Nanobody edits against an alphaproteobacterial ribbon-helix-helix protein

Target, a ribbon-helix-helix domain-containing protein from Alphaproteobacteria: MSGRPVKRSLTLRGHRTSVSLEDAFWRAFREIAKEKDMPINVLAGDIDAARDPETGLASAIRVYVLGWYQSRR

Starting nanobody binder, numbered sequentially along the chain: DVQLVESGGGSVQAGGSLRLSCAASGRTSSLAAMAWFRQAPGKEREFVVAINLLFGTTSYADSVKGRFTISVDNAKDTVYLQMNSLKPEDTAVYYCAARKMGTRDLGVFNYWGLGTQVTVSS

Backbone model:
Amino acid sequence: MSGRPVKRSLTLRGHRTSVSLEDAFWRAFREIAKEKDMPINVLAGDIDAARDPETGLASAIRVYVLGWYQSRR
Amino acid sequence: DVQLVESGGGSVQAGGSLRLSCAASGRTSSLAAMAWFRQAPGKEREFVVAINLLFGTTSYADSVKGRFTISVDNAKDTVYLQMNSLKPEDTAVYYCAARKMGTRDLGVFNYWGLGTQVTVSS
């Protein structure tokens, strides 16, 4: 089970930030980055730039992870 | 790196339909967006439609809204442009373009196809 959100460190365009993500979402996000052969910070930066301004970064990452697996299945 | 190949162009009568395809190959998992542009003789290249590959959100030029539809087949790394209710002013060379992840300027496209001709006669 994923449990509660845990603070995860990211660096977006030289700026340190953090997101609170459950372990299952964090592991899935890292797996997607690995499959894309992409640094996790680059992927997170592109998500941050593309997200709805009303949606926080953690929520955008969860939605991205969900959408990734839905489109692959 | 990434190569883009358009197909599906041709000639149709006004009111007709065409479906363009853009097949991407190479490091396609690094792409953040794909788009269609067009250029009519004697005019500047103009934006037609884009799709964000992270969330599937689309943006259409006003001139094509309601007539053109972009879609993606992730299994084939292919983007389609369904063009309905075609008008003579849609006559142009249509280009597929793609932006890689990490690109700072979201108006910049790193990869371009060679284009496919669409001709709409009245």

All structures and binding outcomes here are computed predictions, not measurements.

Mutant 1. N52R and F55S alter the binder's CDR2, where Asn52 grazes target Ala50 and Phe55 rests against target Ile47, Ala50, Ala60, Val63 and Tyr64. Following these edits, the complex shows severely impaired predicted binding, and the starting design stays. The mutant cannot be placed reliably. Small, polar serine probably leaves the hydrophobic patch uncovered, though the bulky arginine may also interfere.

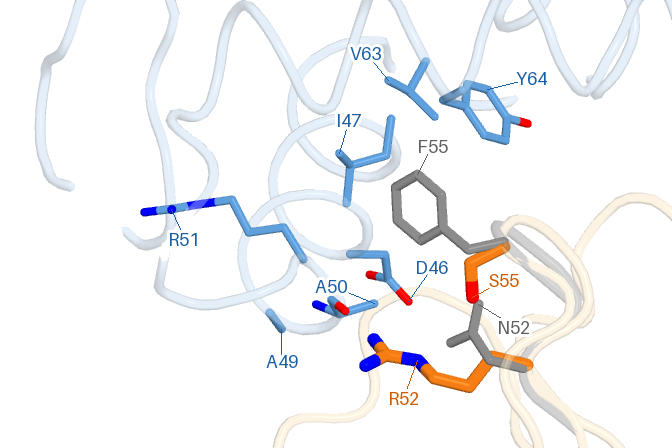
F55S and N52R on the earlier pose near target Ile47, Ala50, Val63 and Tyr64, with old side chains gray, new ones orange and target residues blue. These views use one predicted model apiece and draw its polar contacts as dashes; a bond that most other predictions lack is treated as absent in the text.

Mutant 2. F55W enlarges the binder's ring on that patch, and L106F replaces a CDR3 leucine that brushes target Ala49. Compared with the starting design, the pair produces far looser predicted binding and is discarded. No dependable arrangement emerges. Both edits keep hydrophobic character but add bulk, so crowding is a plausible cause.

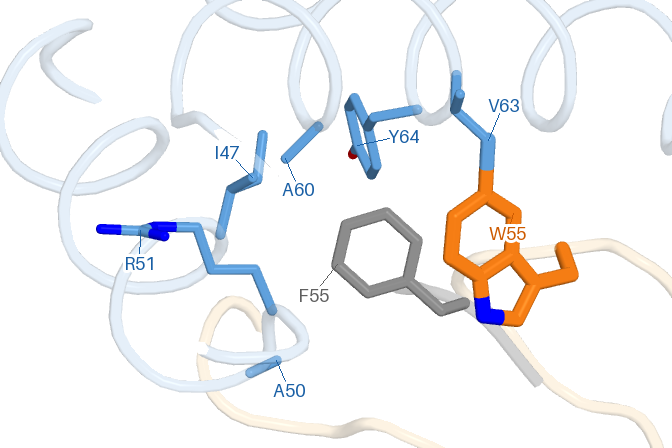
F55W beside target Ile47, Ala50, Ala60, Val63 and Tyr64.

Mutant 3. S29Q lengthens a binder CDR1 residue that lies against target Lys36 and hydrogen-bonds with it, while R104E reverses a CDR3 charge at the fringe of target Arg13. When these edits are modeled, the complex is stabilized, and the mutant becomes the best design so far. Gln29 retains only a backbone hydrogen bond to Lys36, whereas Glu104 settles against Arg13. Removing repulsion between the arginines may explain the gain, although neither edit is tested alone.

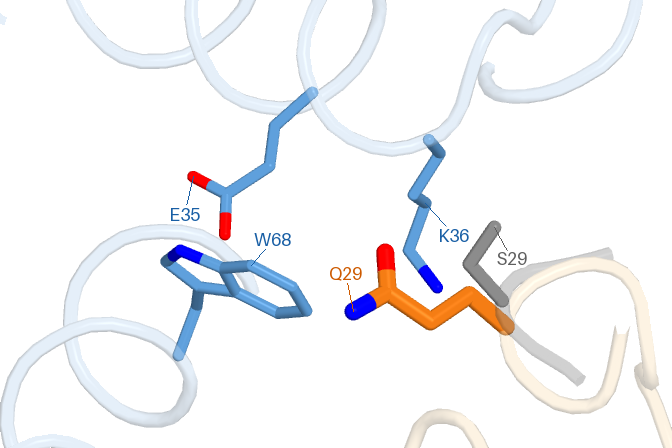
S29Q beside target Glu35, Lys36 and Trp68.

Mutant 4. L54M and F55I change neighboring CDR2 residues of the binder: Leu54 contacts target Asp46, Ile47 and Tyr64, and Phe55 covers the adjoining hydrophobic patch. After these edits, the binder is predicted to hold the target far more loosely than the best design so far does. Its position becomes uncertain, and the edits are dropped. Both replacements are nonpolar, which suggests that side-chain shape also matters here.

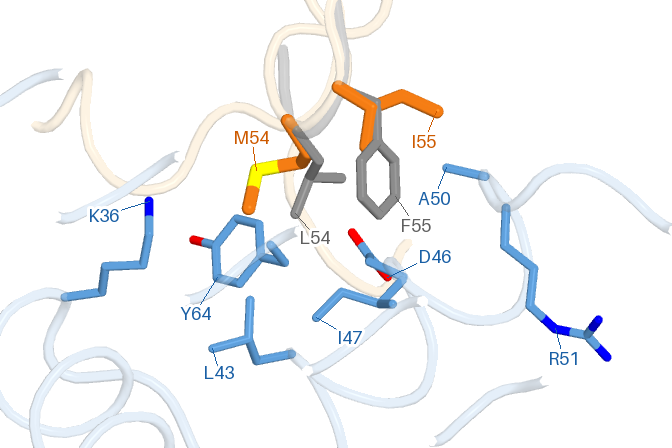
L54M and F55I on the earlier pose near target Asp46, Ile47, Ala50 and Tyr64.

Mutant 5. S30F puts a ring where binder Ser30 lightly meets target Met38, and F55W again enlarges the residue over target Ile47, Ala60 and Tyr64. Following this combination, the complex shows greatly impaired predicted binding, and neither edit is kept. The binding geometry is unresolved. Tryptophan is common to mutants 2 and 5, suggesting that it is too large for the patch, though its partners could contribute.

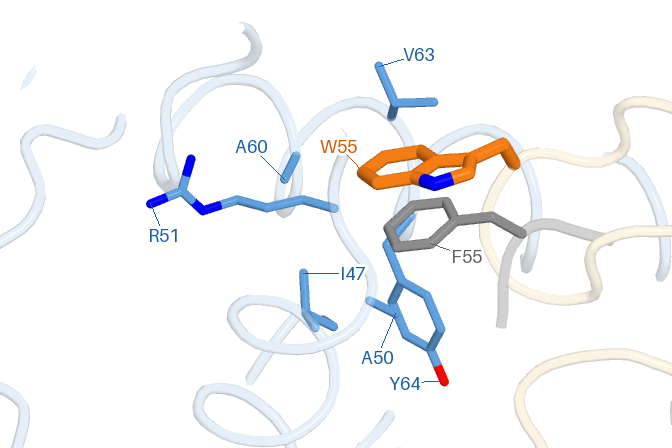
F55W with target Ile47, Ala50, Arg51, Ala60 and Tyr64.

Mutant 6. R27E reverses the charge of binder Arg27, in CDR1 at the edge of target Asp37, and L106I reshapes the leucine that skims target Ala49. Compared with the best design so far, these edits produce much looser predicted binding and are set aside. No trustworthy complex results. Glutamate could be repelled by Asp37, and isoleucine's branch near the backbone could distort CDR3.

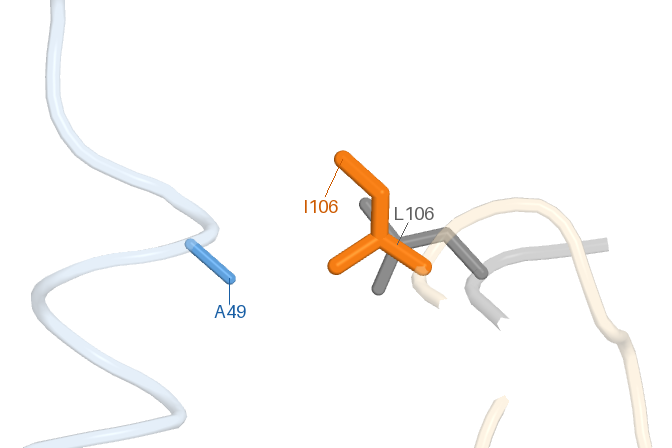
L106I beside target Ala49.

Mutant 7. A33K in CDR1 and G107N in CDR3 replace small binder residues that have no consistent contact with the target. When the pair is modeled, the complex is stabilized, making this the best design so far. Neither new residue engages the target, but binder Thr103 gains a backbone hydrogen bond to target Arg13, and binder Met101 loses contact with target Lys36. The effect is probably indirect, perhaps through the shape of CDR3.

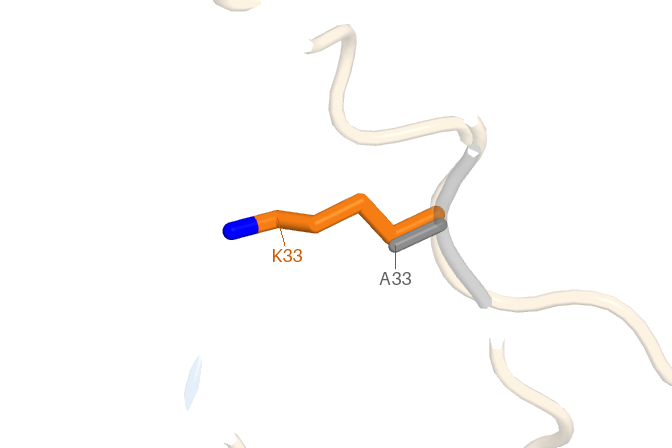
A33K, with no target residue close enough to be drawn.

Mutant 8. R27P removes a binder arginine that now forms a salt bridge with target Asp37 and hydrogen-bonds to the backbone of target Lys36 and Asp37. S30D adds a charge where the binder grazes target Met38. After these edits, the binder is expected to grip far more loosely than the best design so far, which stands. Pro27 loses touch with the target. Asp30 forms a salt bridge with Lys36, and binder Asn52 and Phe55 gain contacts with target Ala50 and Arg51, respectively. These gains apparently cannot offset the lost arginine or proline's constraint on the loop.

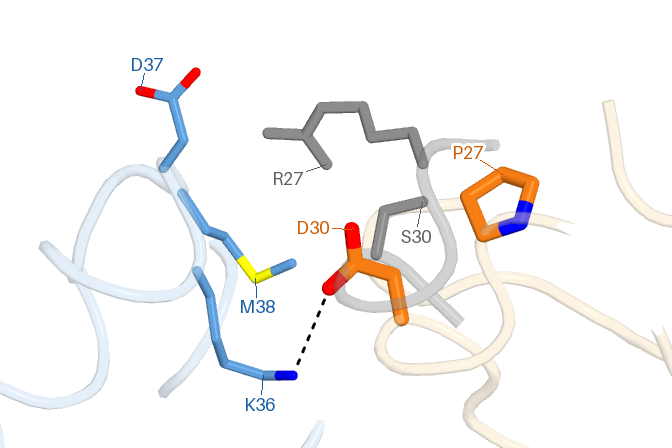
R27P and S30D beside target Lys36, Asp37 and Met38.

Mutant 9. R27K keeps the binder's positive charge at the salt bridge with target Asp37, and A32K lengthens a CDR1 residue in marginal contact with target Asp46. Following these edits, the complex shows sharply impaired predicted binding, and both are dropped. The nanobody finds no convincing position. Lysine may not reproduce arginine's hydrogen bonds, or Lys32 may crowd the interface.

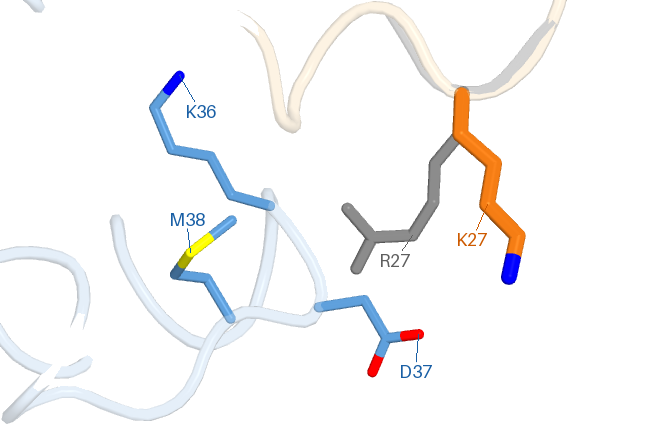
R27K on the earlier pose near target Lys36, Asp37 and Met38.

Mutant 10. R27L makes the binder's partner for target Asp37 nonpolar, and T103Y enlarges the CDR3 residue with a backbone hydrogen bond to target Arg13. Relative to the best design so far, the pair produces far looser predicted binding and is not retained. Neither Leu27 nor Tyr103 stays in contact with the target. A new salt bridge between binder Arg99 and target Asp46 seems insufficient to replace the lost polar contacts.

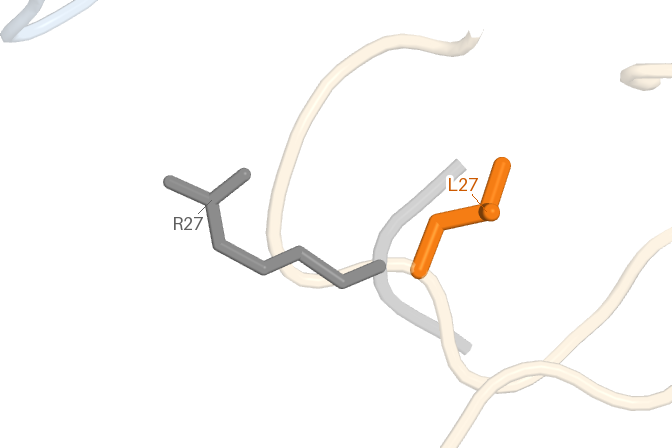
R27L, with the old binder laid onto the new pose and no target residue close enough to be drawn.

Mutant 11. F55M replaces the binder's ring on target Ile47, Ala50, Ala60, Val63 and Tyr64 with a flexible chain, and T57N changes a CDR2 residue with no lasting target contact. When these edits are modeled, the complex is stabilized, and this becomes the best design so far. Met55 keeps only Ile47, Ala50 and Ala60, while Asn57 brushes Ala50. Binder Leu54 trades Ile47 for target Leu43, and binder Met101 regains target Lys36. Unbranched methionine may adapt to the patch better than serine, tryptophan or isoleucine, although Asn57 may share the credit.

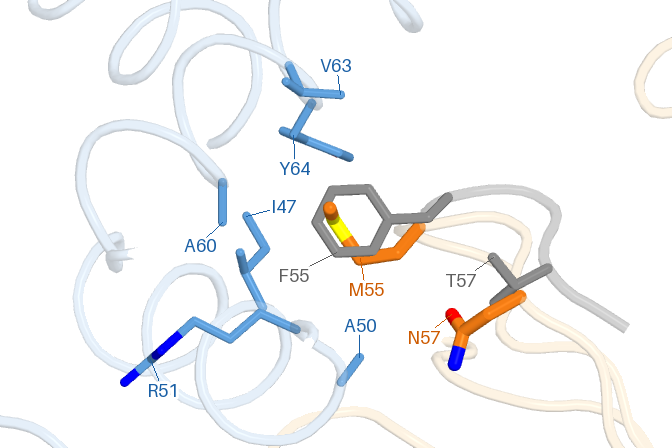
F55M and T57N beside target Ile47, Ala50, Ala60, Val63 and Tyr64.

Mutant 12. R27N replaces binder Arg27, which now has no persistent target contact, and L54N makes a polar residue of the leucine lying against target Leu43, Asp46 and Tyr64. After these edits, the binder is predicted to hold on much more loosely than the best design so far, so neither is kept. Its placement is unreliable. Asparagine resembles leucine in size, so lost hydrophobic contact at 54 is the likelier cause.

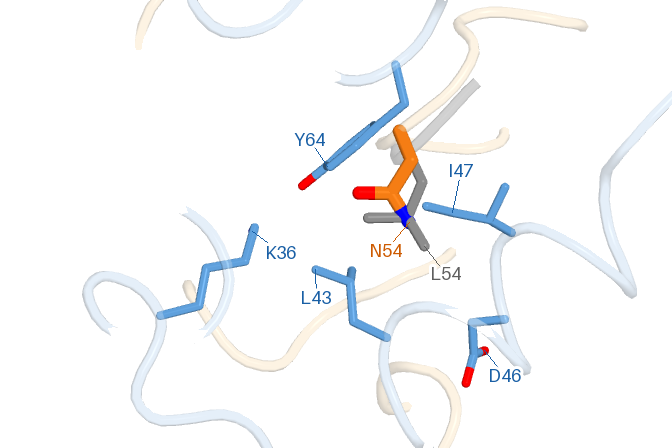
L54N on the earlier pose near target Leu43, Asp46, Ile47 and Tyr64.

Mutant 13. S30R and L54R put arginines where the binder skims target Met38 and where it presses on target Leu43, Asp46 and Tyr64. Following these edits, the complex shows heavily impaired predicted binding, and the mutant is discarded. No clear binding mode appears. Although Asp46 offers an opposite charge, a long, charged side chain probably suits the partly hydrophobic site at 54 poorly.

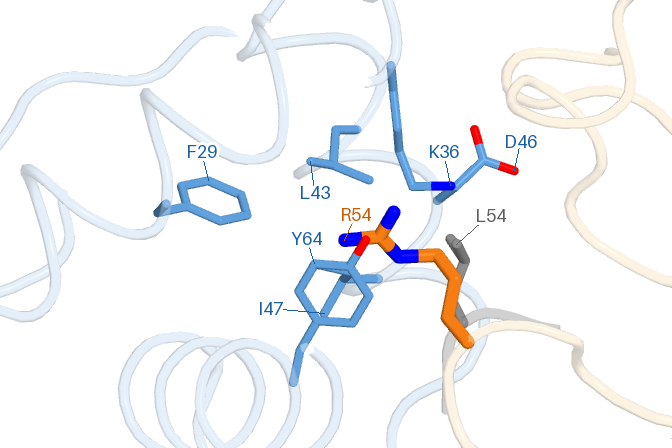
L54R on the earlier pose near target Lys36, Leu43, Asp46 and Tyr64.

Mutant 14. K100Y and G102Y add rings to the binder's CDR3, where Lys100 makes no regular target contact and Gly102 forms a backbone hydrogen bond to target Asp46. Compared with the best design so far, the pair produces far looser predicted binding and is dropped. The complex is poorly defined. Glycine plausibly lets the backbone approach Asp46 closely, which tyrosine would obstruct.

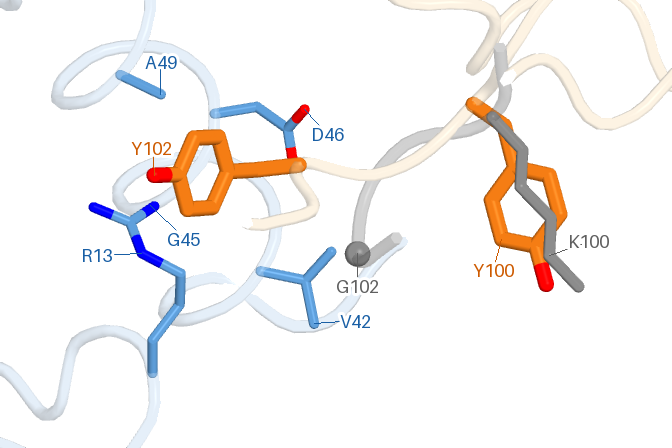
K100Y and G102Y on the earlier pose near target Arg13, Val42, Gly45 and Asp46.

Mutant 15. Q29L replaces the binder glutamine that now lies against target Lys36 and hydrogen-bonds to it through side chain and backbone. L54I shifts the branch of the residue contacting target Leu43, Asp46 and Tyr64. When these edits are modeled, the complex is strongly destabilized, and neither is carried forward. Leu29 rests on target Glu35 and Lys36 and keeps the backbone bond, but loses the side-chain bond. Ile54 keeps Tyr64 and reaches target Ile47, but leaves Leu43 and Asp46. Either loss could account for the decline.

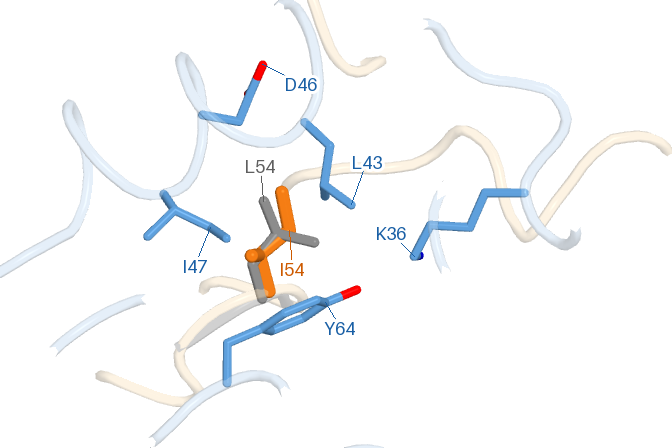
L54I beside target Leu43, Asp46, Ile47 and Tyr64.

Mutant 16. N52P and R99H change binder residues that only graze the target, at Ala50 and Asp46 respectively. After these edits, the binder is expected to hold the target far more loosely than the best design so far, which stays. No credible arrangement is found. Such light contacts do not explain the result, though proline may distort CDR2.

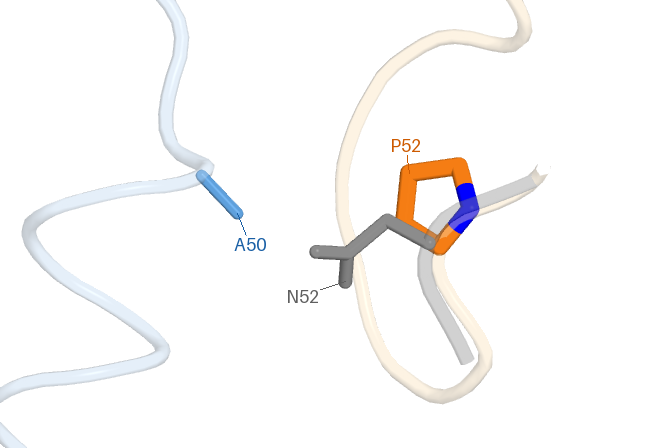
N52P on the earlier pose near target Ala50.

Mutant 17. L54R again puts a charge in place of the binder leucine on target Leu43, Asp46 and Tyr64, and G102A adds a methyl group at the binder's backbone hydrogen bond to Asp46. Following these edits, the complex shows greatly impaired predicted binding, and both are dropped. The nanobody adopts a different pose, with Arg54 out of contact and Ala102 just reaching target Asp52. Disturbing both residues beside Asp46 probably dislodges it.

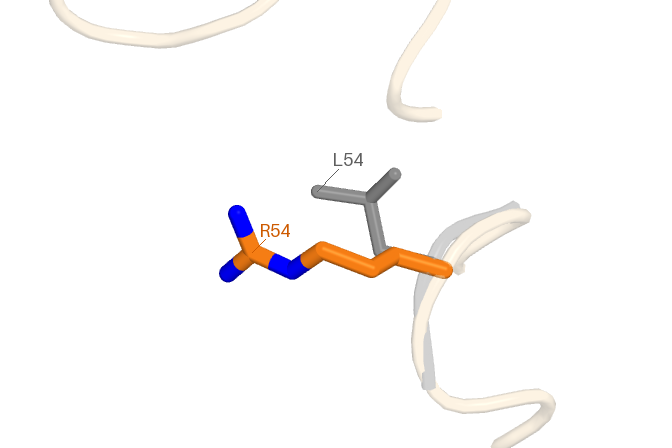
L54R, with the old binder laid onto the new pose and no target residue near enough to appear.

Mutant 18. N52K and L54K place lysines in the binder's CDR2, replacing a faint contact with target Ala50 and the leucine against target Leu43, Asp46 and Tyr64. Against the best design so far, the pair produces much looser predicted binding and is not kept. The mutant has no well-defined position, likely because burying charge against this largely nonpolar surface is costly.

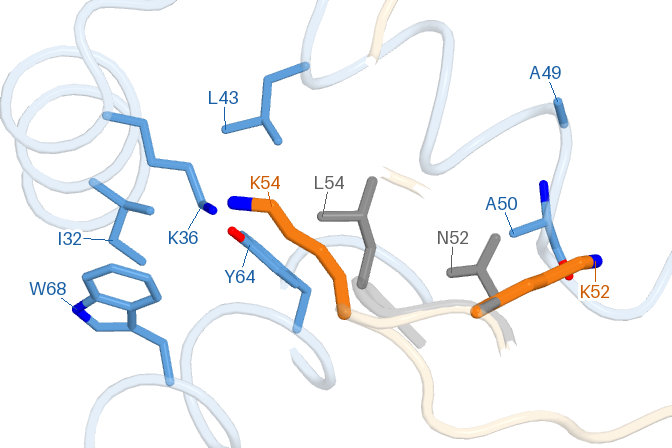
N52K and L54K on the earlier pose near target Leu43, Ala49, Ala50 and Tyr64.

The best design overall is mutant 11, which carries S29Q, A33K, F55M, T57N, R104E and G107N. Its interface is modeled with confidence, and its predicted binding is far better than that of the starting design.

Final sequence: DVQLVESGGGSVQAGGSLRLSCAASGRTQSLAKMAWFRQAPGKEREFVVAINLLMGNTSYADSVKGRFTISVDNAKDTVYLQMNSLKPEDTAVYYCAARKMGTEDLNVFNYWGLGTQVTVSS

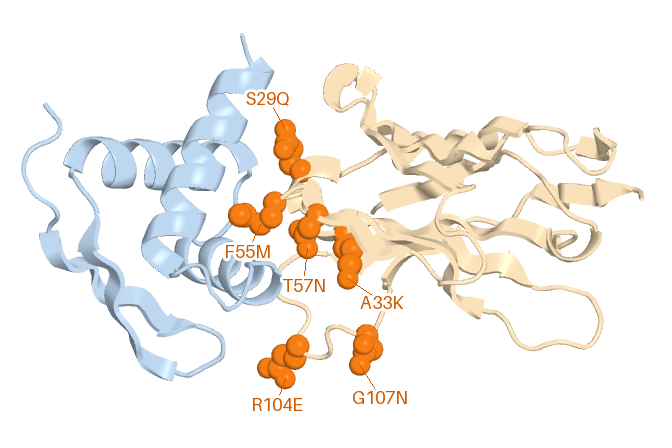
The whole final complex, with the target pale blue, the binder pale orange and side chains that differ from the start as orange spheres.

The predictions favor a binder that covers the target's hydrophobic helical surface and hydrogen-bonds to Lys36 and Asp46. In CDR2, they favor leucine at 54 against target Leu43, Asp46 and Tyr64, and flexible, nonpolar methionine at 55 against target Ile47, Ala50 and Ala60. In CDR3, Met101 spans target Lys36, Leu43, Asp46 and the loop residue Met38, Gly102 offers its backbone to Asp46, and Leu106 rests on target Ala49. In CDR1, polar Gln29 engages target Lys36, and an acidic residue at binder position 104 appears to suit target Arg13.

The predictions disfavor polar, charged or differently shaped residues at binder position 54, serine, tryptophan or isoleucine at 55, and any side chain tried at 102. Every mutant altering binder Arg27, Ser30 or Asn52 also fares much worse, although these lie at the margins of the interface. Because all edits come in pairs, these preferences for individual positions remain inferences.